The target is an SLH domain-containing protein from Firmicutes bacterium CAG:137, or possibly one domain of it: MTGTTFCPDEAVTREQAATFLYRYVTEYLGLTPEQSGDLSGYSDSARISAYAREAVAWAVSESFLEGYGDGTLRPRANLTRAQMAKFLTILAQDF

The starting binder is a nanobody: QVQLVESGGGLVQPGRSLRLSCAASGYISSSDLIAWYRQAPGKQRELVASILGKTAKYYADSVKGRFTISRDNGKNTVYLQMNSLKPEDTAVYYCNVRDYNYWGQGTQVTVSS

In silico complex, binder last:
């Protein structure tokens, strides 16, 4: 049977997390990123969703999001627990 | 845990520059939000500039175009470059990271003829 809701695995992709962080930083904290990252060195940069491209570029420029040794970003892959913890640390600031 | 010490203040004439330093006693991450505040006599402490990472910055309207916040992760230090100083910039300047409940002694900046 295929109509069952997926089990409770939380799935936040790397590009989604970068987008949440970017919006938090720019809209809530009021910060302005002064430069963006160059994504042309990643073989899968075209797979980044249009809505997330600016956020991913910024996150890479800050090393909040890092590529893999094979030259990919894997924007649609799920965020690891370690990466989630790092993003949550940023989100907890200024309160 | 991280303790921050401000330095670089002084007495300067209007139009001159100062560079303030905020040195951390422990590691500060590129993920830490770091800010400069100032407090003039009889006024509330106000946010002057903030930085997250190396490039995400905020400036109060009164200092935009004159002040630049930056950080050097290798030296565990955040800077405030203050150009074109005006008498209204006279204040004690404080830096703070992540936890606004910890304030140091600050560094005095006086802009006067």
């Amino acid at each position: 049977m295929t109509g069952t809701t997926f089990c409770p695995d939380e799935a936040v992709t790397r590009e989604q997390a970068a987008t949440f962080l970017y919006r938090y930083v720019t809209e809530y904290l009021g910060l302005t990123p002064e430069q963006s990252g160059d994504l042309s060195g990643y073989s899968d940069s075209a797979r980044i969703s249009a809505y997330a491209r600016e956020a991913v570029a910024w996150a890479v420029s800050e090393s909040f999001l890092e590529g893999y040794g094979d030259g990919t970003l894997r924007p649609r892959a799920n965020l690891t627990r370690a990466q989630m913890a790092k993003f949550l640390t940023i989100l907890a600031q200024d309160f | 845990q991280v303790q921050l010490v401000e330095s670089g203040g002084g007495l300067v004439q209007p139009g001159r520059s100062l560079r303030l330093s905020c040195a951390a006693s422990g590691y500060i991450s590129s993920s830490d939000l770091i800010a400069w505040y100032r407090q003039a006599p009889g006024k509330q402490r106000e946010l002057v500039a903030s930085i997250l990472g190396k490039t995400a910055k905020y400036y109060a309207d009164s200092v935009k175009g004159r002040f630049t916040i930056s950080r050097d992760n290798g030296k565990n230090t955040v800077y405030l470059q203050m150009n074109s100083l005006k008498p209204e910039d006279t204040a004690v300047y404080y830096c703070n990271v992540r936890d606004y409940n910890y304030w140091g002694q600050g560094t005095q900046v006086t802009v006067s003829s």

Residues are numbered sequentially along each chain, not by an antibody scheme. The site combines helical target residues such as Val25, Leu29, Glu62 and Ile90 with loops, including Gly30 to Gln35 and the tail from Gln93 to Phe95. At the start, the binder's CDR2 lies along the first of these loops and reaches Glu62, while CDR1 and CDR3 meet the tail. All structures and changes in binding described here come from computation, and no experiment has checked them.

## Arg98 to valine

In CDR3, the binder's Arg98 rests against target Gln93. True or false: the p.Arg98Val variant is predicted to bind less tightly than the starting design?

False; it is predicted to bind more tightly, and it becomes the working design. Val98 packs against target Phe95, as binder Leu47 and Ser50 now do too. A small nonpolar side chain probably lets this aromatic ring settle where a long, charged one did not.

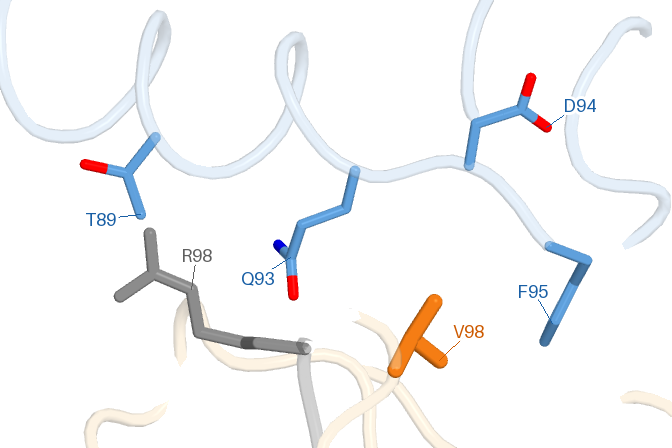
The p.Arg98Val site with target Gln93, Asp94 and Phe95, showing the old side chain in gray, the new one in orange and target residues in blue. The close-ups each come from a single predicted structure, whose polar contacts are dashed; the description keeps to bonds found in a majority of the models.

## Ser31 to alanine

Binder Ser31, in CDR1, touches target Thr89 and Ile90, and its backbone hydrogen-bonds to Gln93. What happens to affinity with p.Ser31Ala?

Predicted affinity falls, so serine stays. Ala31 keeps Ile90 and the backbone bond but loses Thr89. Binder Leu47 also leaves target Phe95, and binder Thr55 rearranges its contacts. The cost may lie in this looser seating more than in the missing hydroxyl itself.

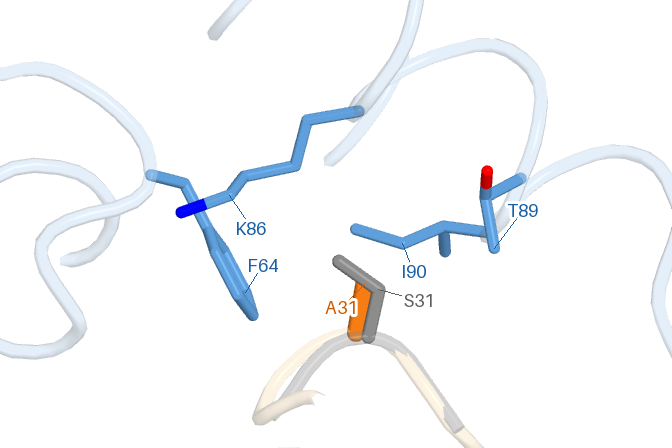
Binder p.Ser31Ala beside target Lys86, Thr89 and Ile90.

## Ser31 to aspartate

The same serine, lying against target Thr89 and Ile90, now gives way to an acid. True or false: p.Ser31Asp would outperform the working design?

False; it is predicted to underperform and is set aside. Asp31 touches target Lys86 and Ile90 and keeps the backbone bond, but forms no salt bridge. Thr89 is again lost, and binder Tyr58 leaves target Leu31. A carboxylate is probably costly to place beside nonpolar Ile90.

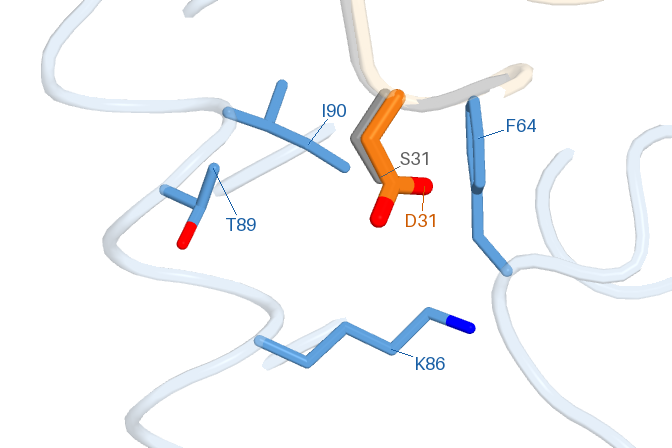
Binder p.Ser31Asp with target Phe64, Lys86, Thr89 and Ile90.

## Lys54 to arginine

Binder Lys54, in CDR2, hydrogen-bonds to target Glu62 through its backbone. True or false: p.Lys54Arg weakens binding?

False; predicted binding is roughly equal, and lysine remains. Arg54 keeps that bond and adds one to the backbone of target Ser61. The extra bond may be too exposed to water to count for much.

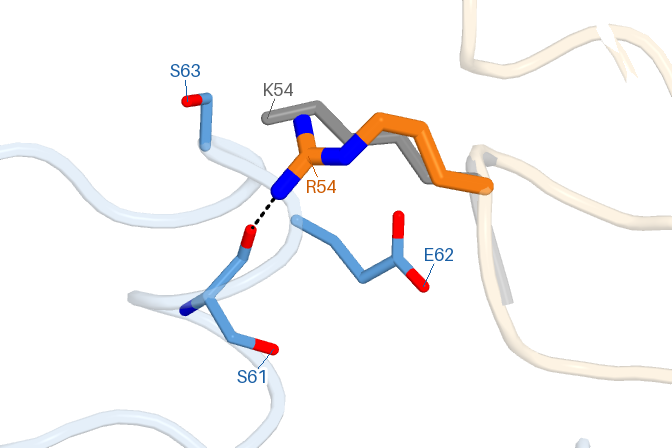
Binder p.Lys54Arg near target Ser61, Glu62 and Ser63.

## Ser30 to alanine

Binder Ser30, in CDR1, only grazes target Phe64 and Lys86. How does affinity respond to p.Ser30Ala?

It holds steady in the model, and the working design is unchanged. Ala30 just brushes Phe64, suggesting that the hydroxyl contributes little at this edge of the interface.

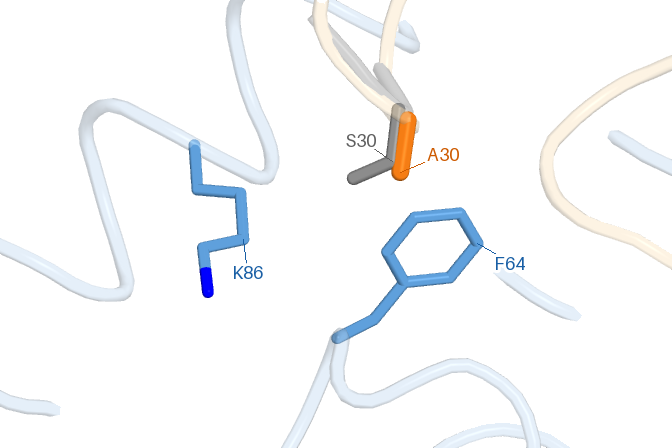
Binder p.Ser30Ala with target Phe64 and Lys86.

## Val97 to isoleucine

In CDR3, binder Val97 makes only glancing contact with target Gln93. True or false: p.Val97Ile would beat the working design?

False; the two are predicted to tie, so valine stays. Ile97 is just as marginal against Gln93, and its added carbon apparently finds no target surface to cover.

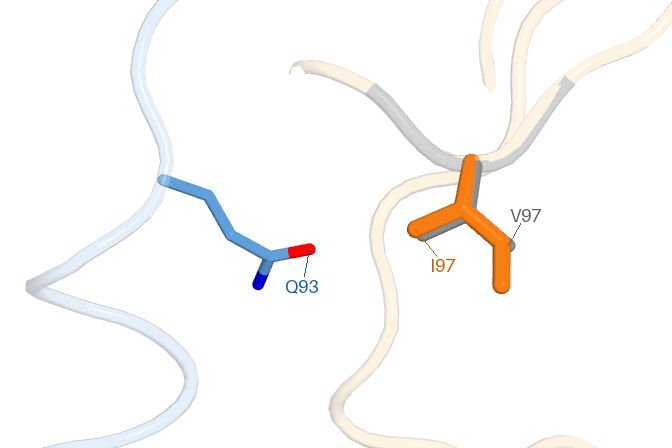
Binder p.Val97Ile next to target Gln93.

## Tyr58 to glutamate

Binder Tyr58, in CDR2, lies against target Leu31. True or false: the p.Tyr58Glu variant binds less tightly than the working design?

False; computed binding is about the same, and tyrosine is retained. Glu58 contacts target Gly30 and Leu31, while binder Leu52 loses target Phe64. Glutamate's carbon stem may supply enough packing here, with its charge left in water.

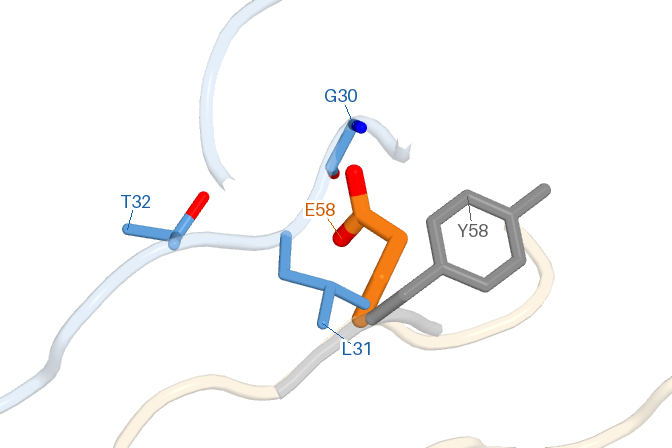
Binder p.Tyr58Glu alongside target Gly30, Leu31 and Thr32.

## Ser50 to phenylalanine

Binder Ser50, in CDR2, sits against target Phe95. What does p.Ser50Phe do to affinity?

Predicted affinity falls sharply, and the variant is dropped. Phe50 reaches target Leu29 and Phe95, but the whole binder shifts. Binder Ser31 loses target Ile90 and its bond to Gln93, and binder Leu33 loses target Leu29. New contacts, including a salt bridge from binder Asp32 to target Lys86, do not compensate. The ring is probably too large for the original fit.

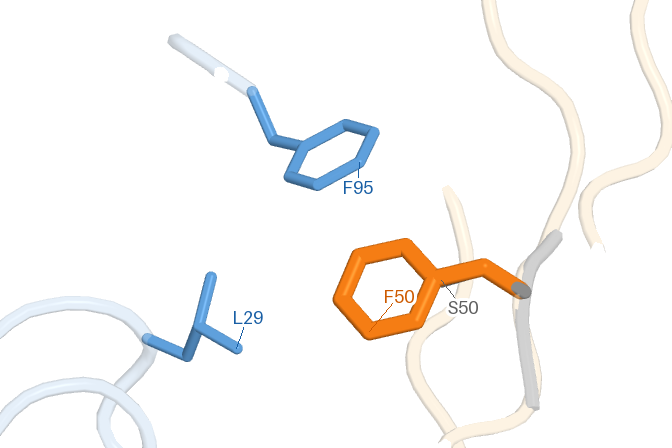
Binder p.Ser50Phe with target Leu29 and Phe95, the old binder being superimposed on the new pose.

## Leu52 to histidine

Binder Leu52, in CDR2, nestles among target Val25, Leu31, Phe64 and Ile90. True or false: p.Leu52His would outperform the working design?

False; it is predicted to do far worse, and leucine stays. The model finds no reliable way to place this variant on the target, so its contacts cannot be read. A polar ring would likely shed water in this hydrophobic pocket without finding hydrogen-bond partners.

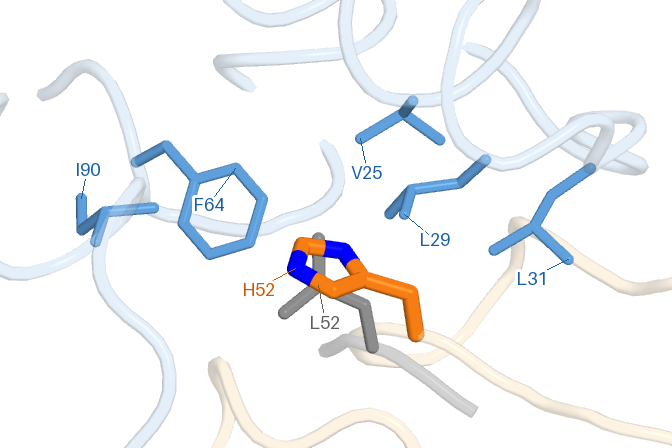
The p.Leu52His site with target Val25, Leu31, Phe64 and Ile90.

## Leu33 to phenylalanine

In CDR1, binder Leu33 packs against target Leu29, Gln93 and Phe95, and its backbone bonds to Gln93. True or false: p.Leu33Phe loosens binding?

True; predicted binding is much weaker, and the substitution is discarded. Phe33 touches target Leu29 and Leu31 but gives up Gln93 and Phe95. Binder Leu47 and Ser50 also lose Phe95, and binder Leu52 loses target Phe64. The larger ring seems to crowd out the target's tail.

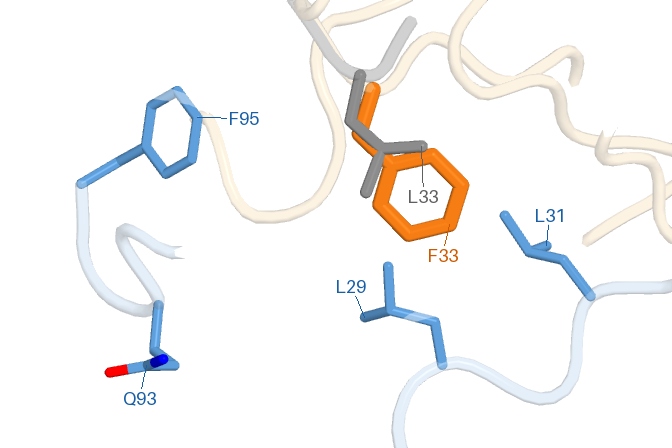
Binder p.Leu33Phe among target Leu29, Leu31, Gln93 and Phe95.

## Asp99 to glycine

Binder Asp99, in CDR3, only skims target Ala92, Gln93 and Asp94. What happens to affinity with p.Asp99Gly?

It drops steeply in the prediction, so aspartate is kept. Gly99 has no lasting contact with the target, binder Leu47 and Ser50 lose target Phe95, and binder Leu52 loses target Phe64. Aspartate's faint contacts cannot explain so large an effect. Glycine may make CDR3 too flexible to support the packing around it.

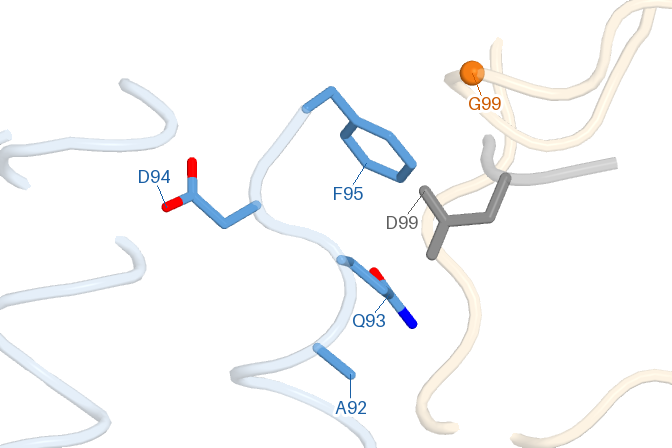
Binder p.Asp99Gly near target Ala92, Gln93, Asp94 and Phe95.

## Thr55 to serine

In CDR2, binder Thr55 pairs backbone to backbone with target Glu34, touches Glu34 and Gln35, and bonds to Glu62 through both backbone and side chain. True or false: p.Thr55Ser would outperform the working design?

True; it is predicted to bind better and becomes the working design, with Val98 retained. Ser55 makes the same contacts, so they do not explain the gain. Perhaps removing the methyl group eases the fit while preserving the hydroxyl.

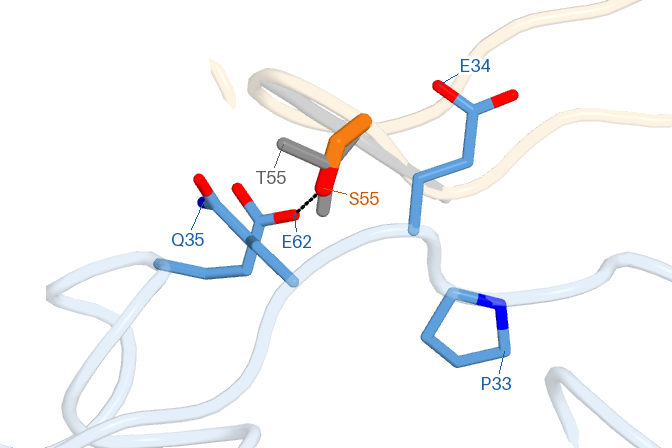
Binder p.Thr55Ser with target Pro33, Glu34, Gln35 and Glu62.

## Ser30 to leucine

Binder Ser30 now has only a light brush with target Phe64. True or false: the p.Ser30Leu variant binds less tightly?

False; modelled binding is roughly equal, and serine remains. Leu30 merely grazes target Glu62 and Phe64. As with alanine, the side chain seems too peripheral to matter.

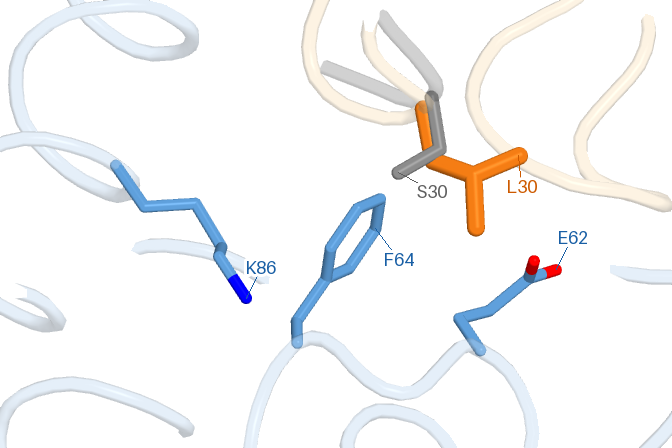
Binder p.Ser30Leu near target Glu62, Phe64 and Lys86.

## Lys54 to serine

In the working design, binder Lys54 touches target Gln35, bonds to the backbone of Ser61, and uses its own backbone to bond to Glu62. Where does affinity go with p.Lys54Ser?

Predicted affinity stays level, and lysine is kept. Ser54 hydrogen-bonds to target Gln35 and Glu62 and preserves the backbone bond. Lysine, arginine and serine all share that bond, which suggests it matters more than side-chain length or charge.

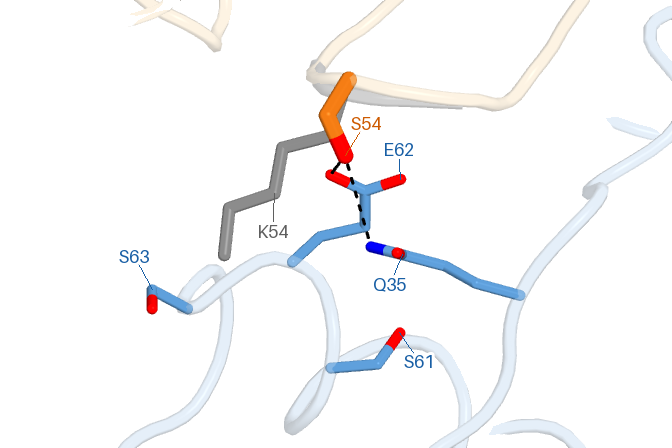
Binder p.Lys54Ser with target Gln35, Ser61, Glu62 and Ser63.

## Ala56 to threonine

Binder Ala56, in CDR2, rests on target Leu31. True or false: p.Ala56Thr would improve on the working design?

True; it is predicted to bind more tightly and is carried forward with Val98 and Ser55. Thr56 packs against target Leu31 and Pro33, hydrogen-bonds to Trp58 and Glu62, and adds a backbone bond to Glu62. Binder Lys54 also settles against Glu62, though binder Leu33 and Leu52 give up some packing. Threonine probably suits this mixed surface by offering a methyl group to the nonpolar residues and a hydroxyl to the polar groups.

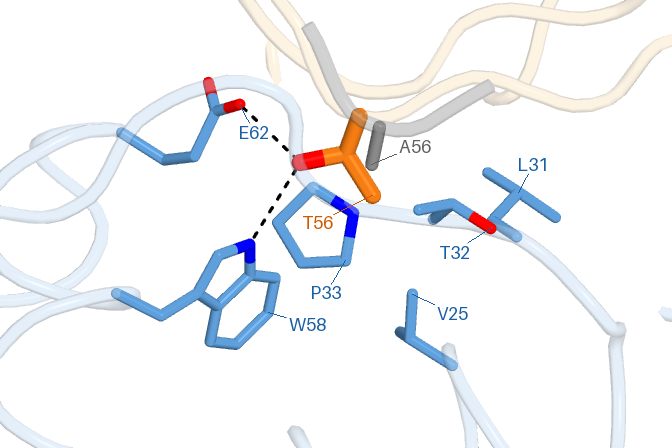
Binder p.Ala56Thr with target Leu31, Pro33, Trp58 and Glu62.

## Ser31 to alanine, with Ser55 and Thr56

Binder Ser31 still touches target Thr89 and Ile90 and bonds to Gln93 through its backbone. True or false: p.Ser31Ala weakens binding in this background?

False; this time predicted binding is about equal, and serine stays. Ala31 retains all those contacts and adds target Lys86, to which binder Ser30 now hydrogen-bonds. Thr89 was lost in both earlier variants at this position, so the seating may matter more than the hydroxyl. A substitution's effect can depend on the rest of the binder.

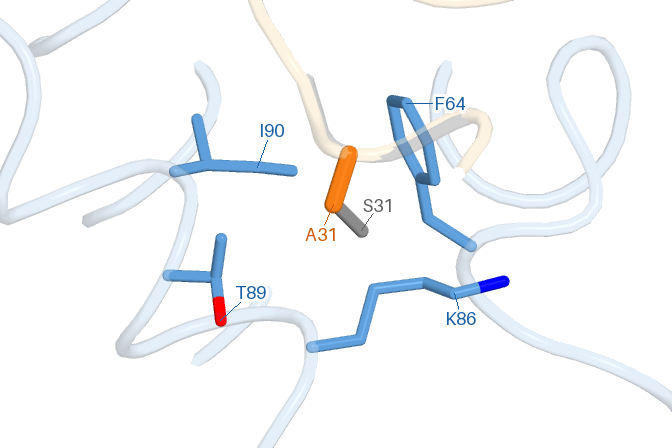
Binder p.Ser31Ala in the later background, with target Lys86, Thr89 and Ile90.

## Lys57 to glutamate

Binder Lys57, in CDR2, pairs its backbone with that of target Thr32 and lies against Glu34, forming a salt bridge. What happens to affinity with p.Lys57Glu?

Predicted affinity falls heavily, so lysine stays. Glu57 keeps the backbone pairing but puts a negative charge beside target Glu34. Binder Lys54 also loses its packing on target Glu62, and binder Asp99 its bond to the backbone of target Asp94. Exchanging attraction for repulsion is the likely cause.

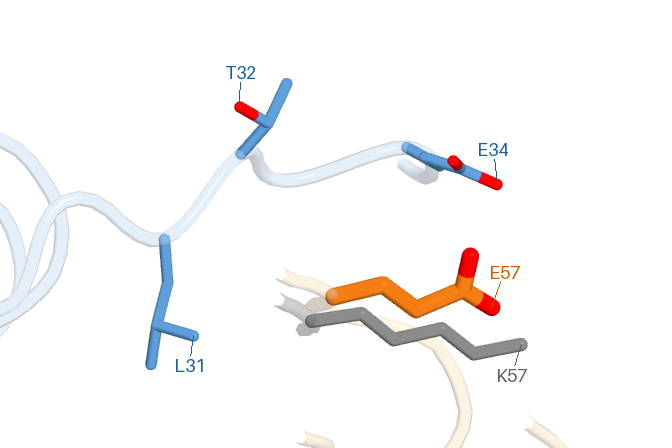
Binder p.Lys57Glu with target Leu31, Thr32 and Glu34.

## The resulting design

The best design overall combines p.Arg98Val, p.Thr55Ser and p.Ala56Thr: QVQLVESGGGLVQPGRSLRLSCAASGYISSSDLIAWYRQAPGKQRELVASILGKSTKYYADSVKGRFTISRDNGKNTVYLQMNSLKPEDTAVYYCNVVDYNYWGQGTQVTVSS

It is predicted to bind far better than the starting nanobody, and its interface is modelled with confidence.

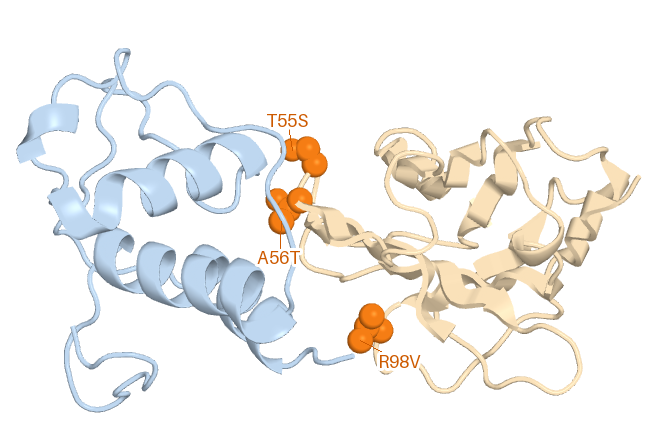
The final complex, with the target in pale blue, the binder in pale orange and the side chains that differ from the start as orange spheres.

## What does this target want from a binder?

The predictions favor a closely fitted nonpolar center. Binder Leu52 fills the pocket formed by target Val25, Phe64 and Ile90, while binder Leu33, Leu47, Ser50 and Val98 surround target Phe95. Valine is preferred to arginine at position 98. The models argue against histidine at 52 and against bulky rings at 33 or 50.

Along CDR2, they favor backbone pairing with target Thr32 and Glu34, small hydroxyl-bearing residues facing target Glu62 (serine at 55, threonine at 56), and a positive side chain at 57 for target Glu34. An acid at 57 is one to avoid.

Binder position 31 appears to need a small, uncharged residue that stays against target Thr89 and Ile90 with its backbone bonded to Gln93. Serine is the safer choice, since alanine matches it in only one background. At 99, the predictions favor aspartate, which in the final model bonds to the backbone of target Asp94, and strongly disfavor glycine. Binder positions 30, 54, 58 and 97 tolerate the substitutions tried, with no predicted gain.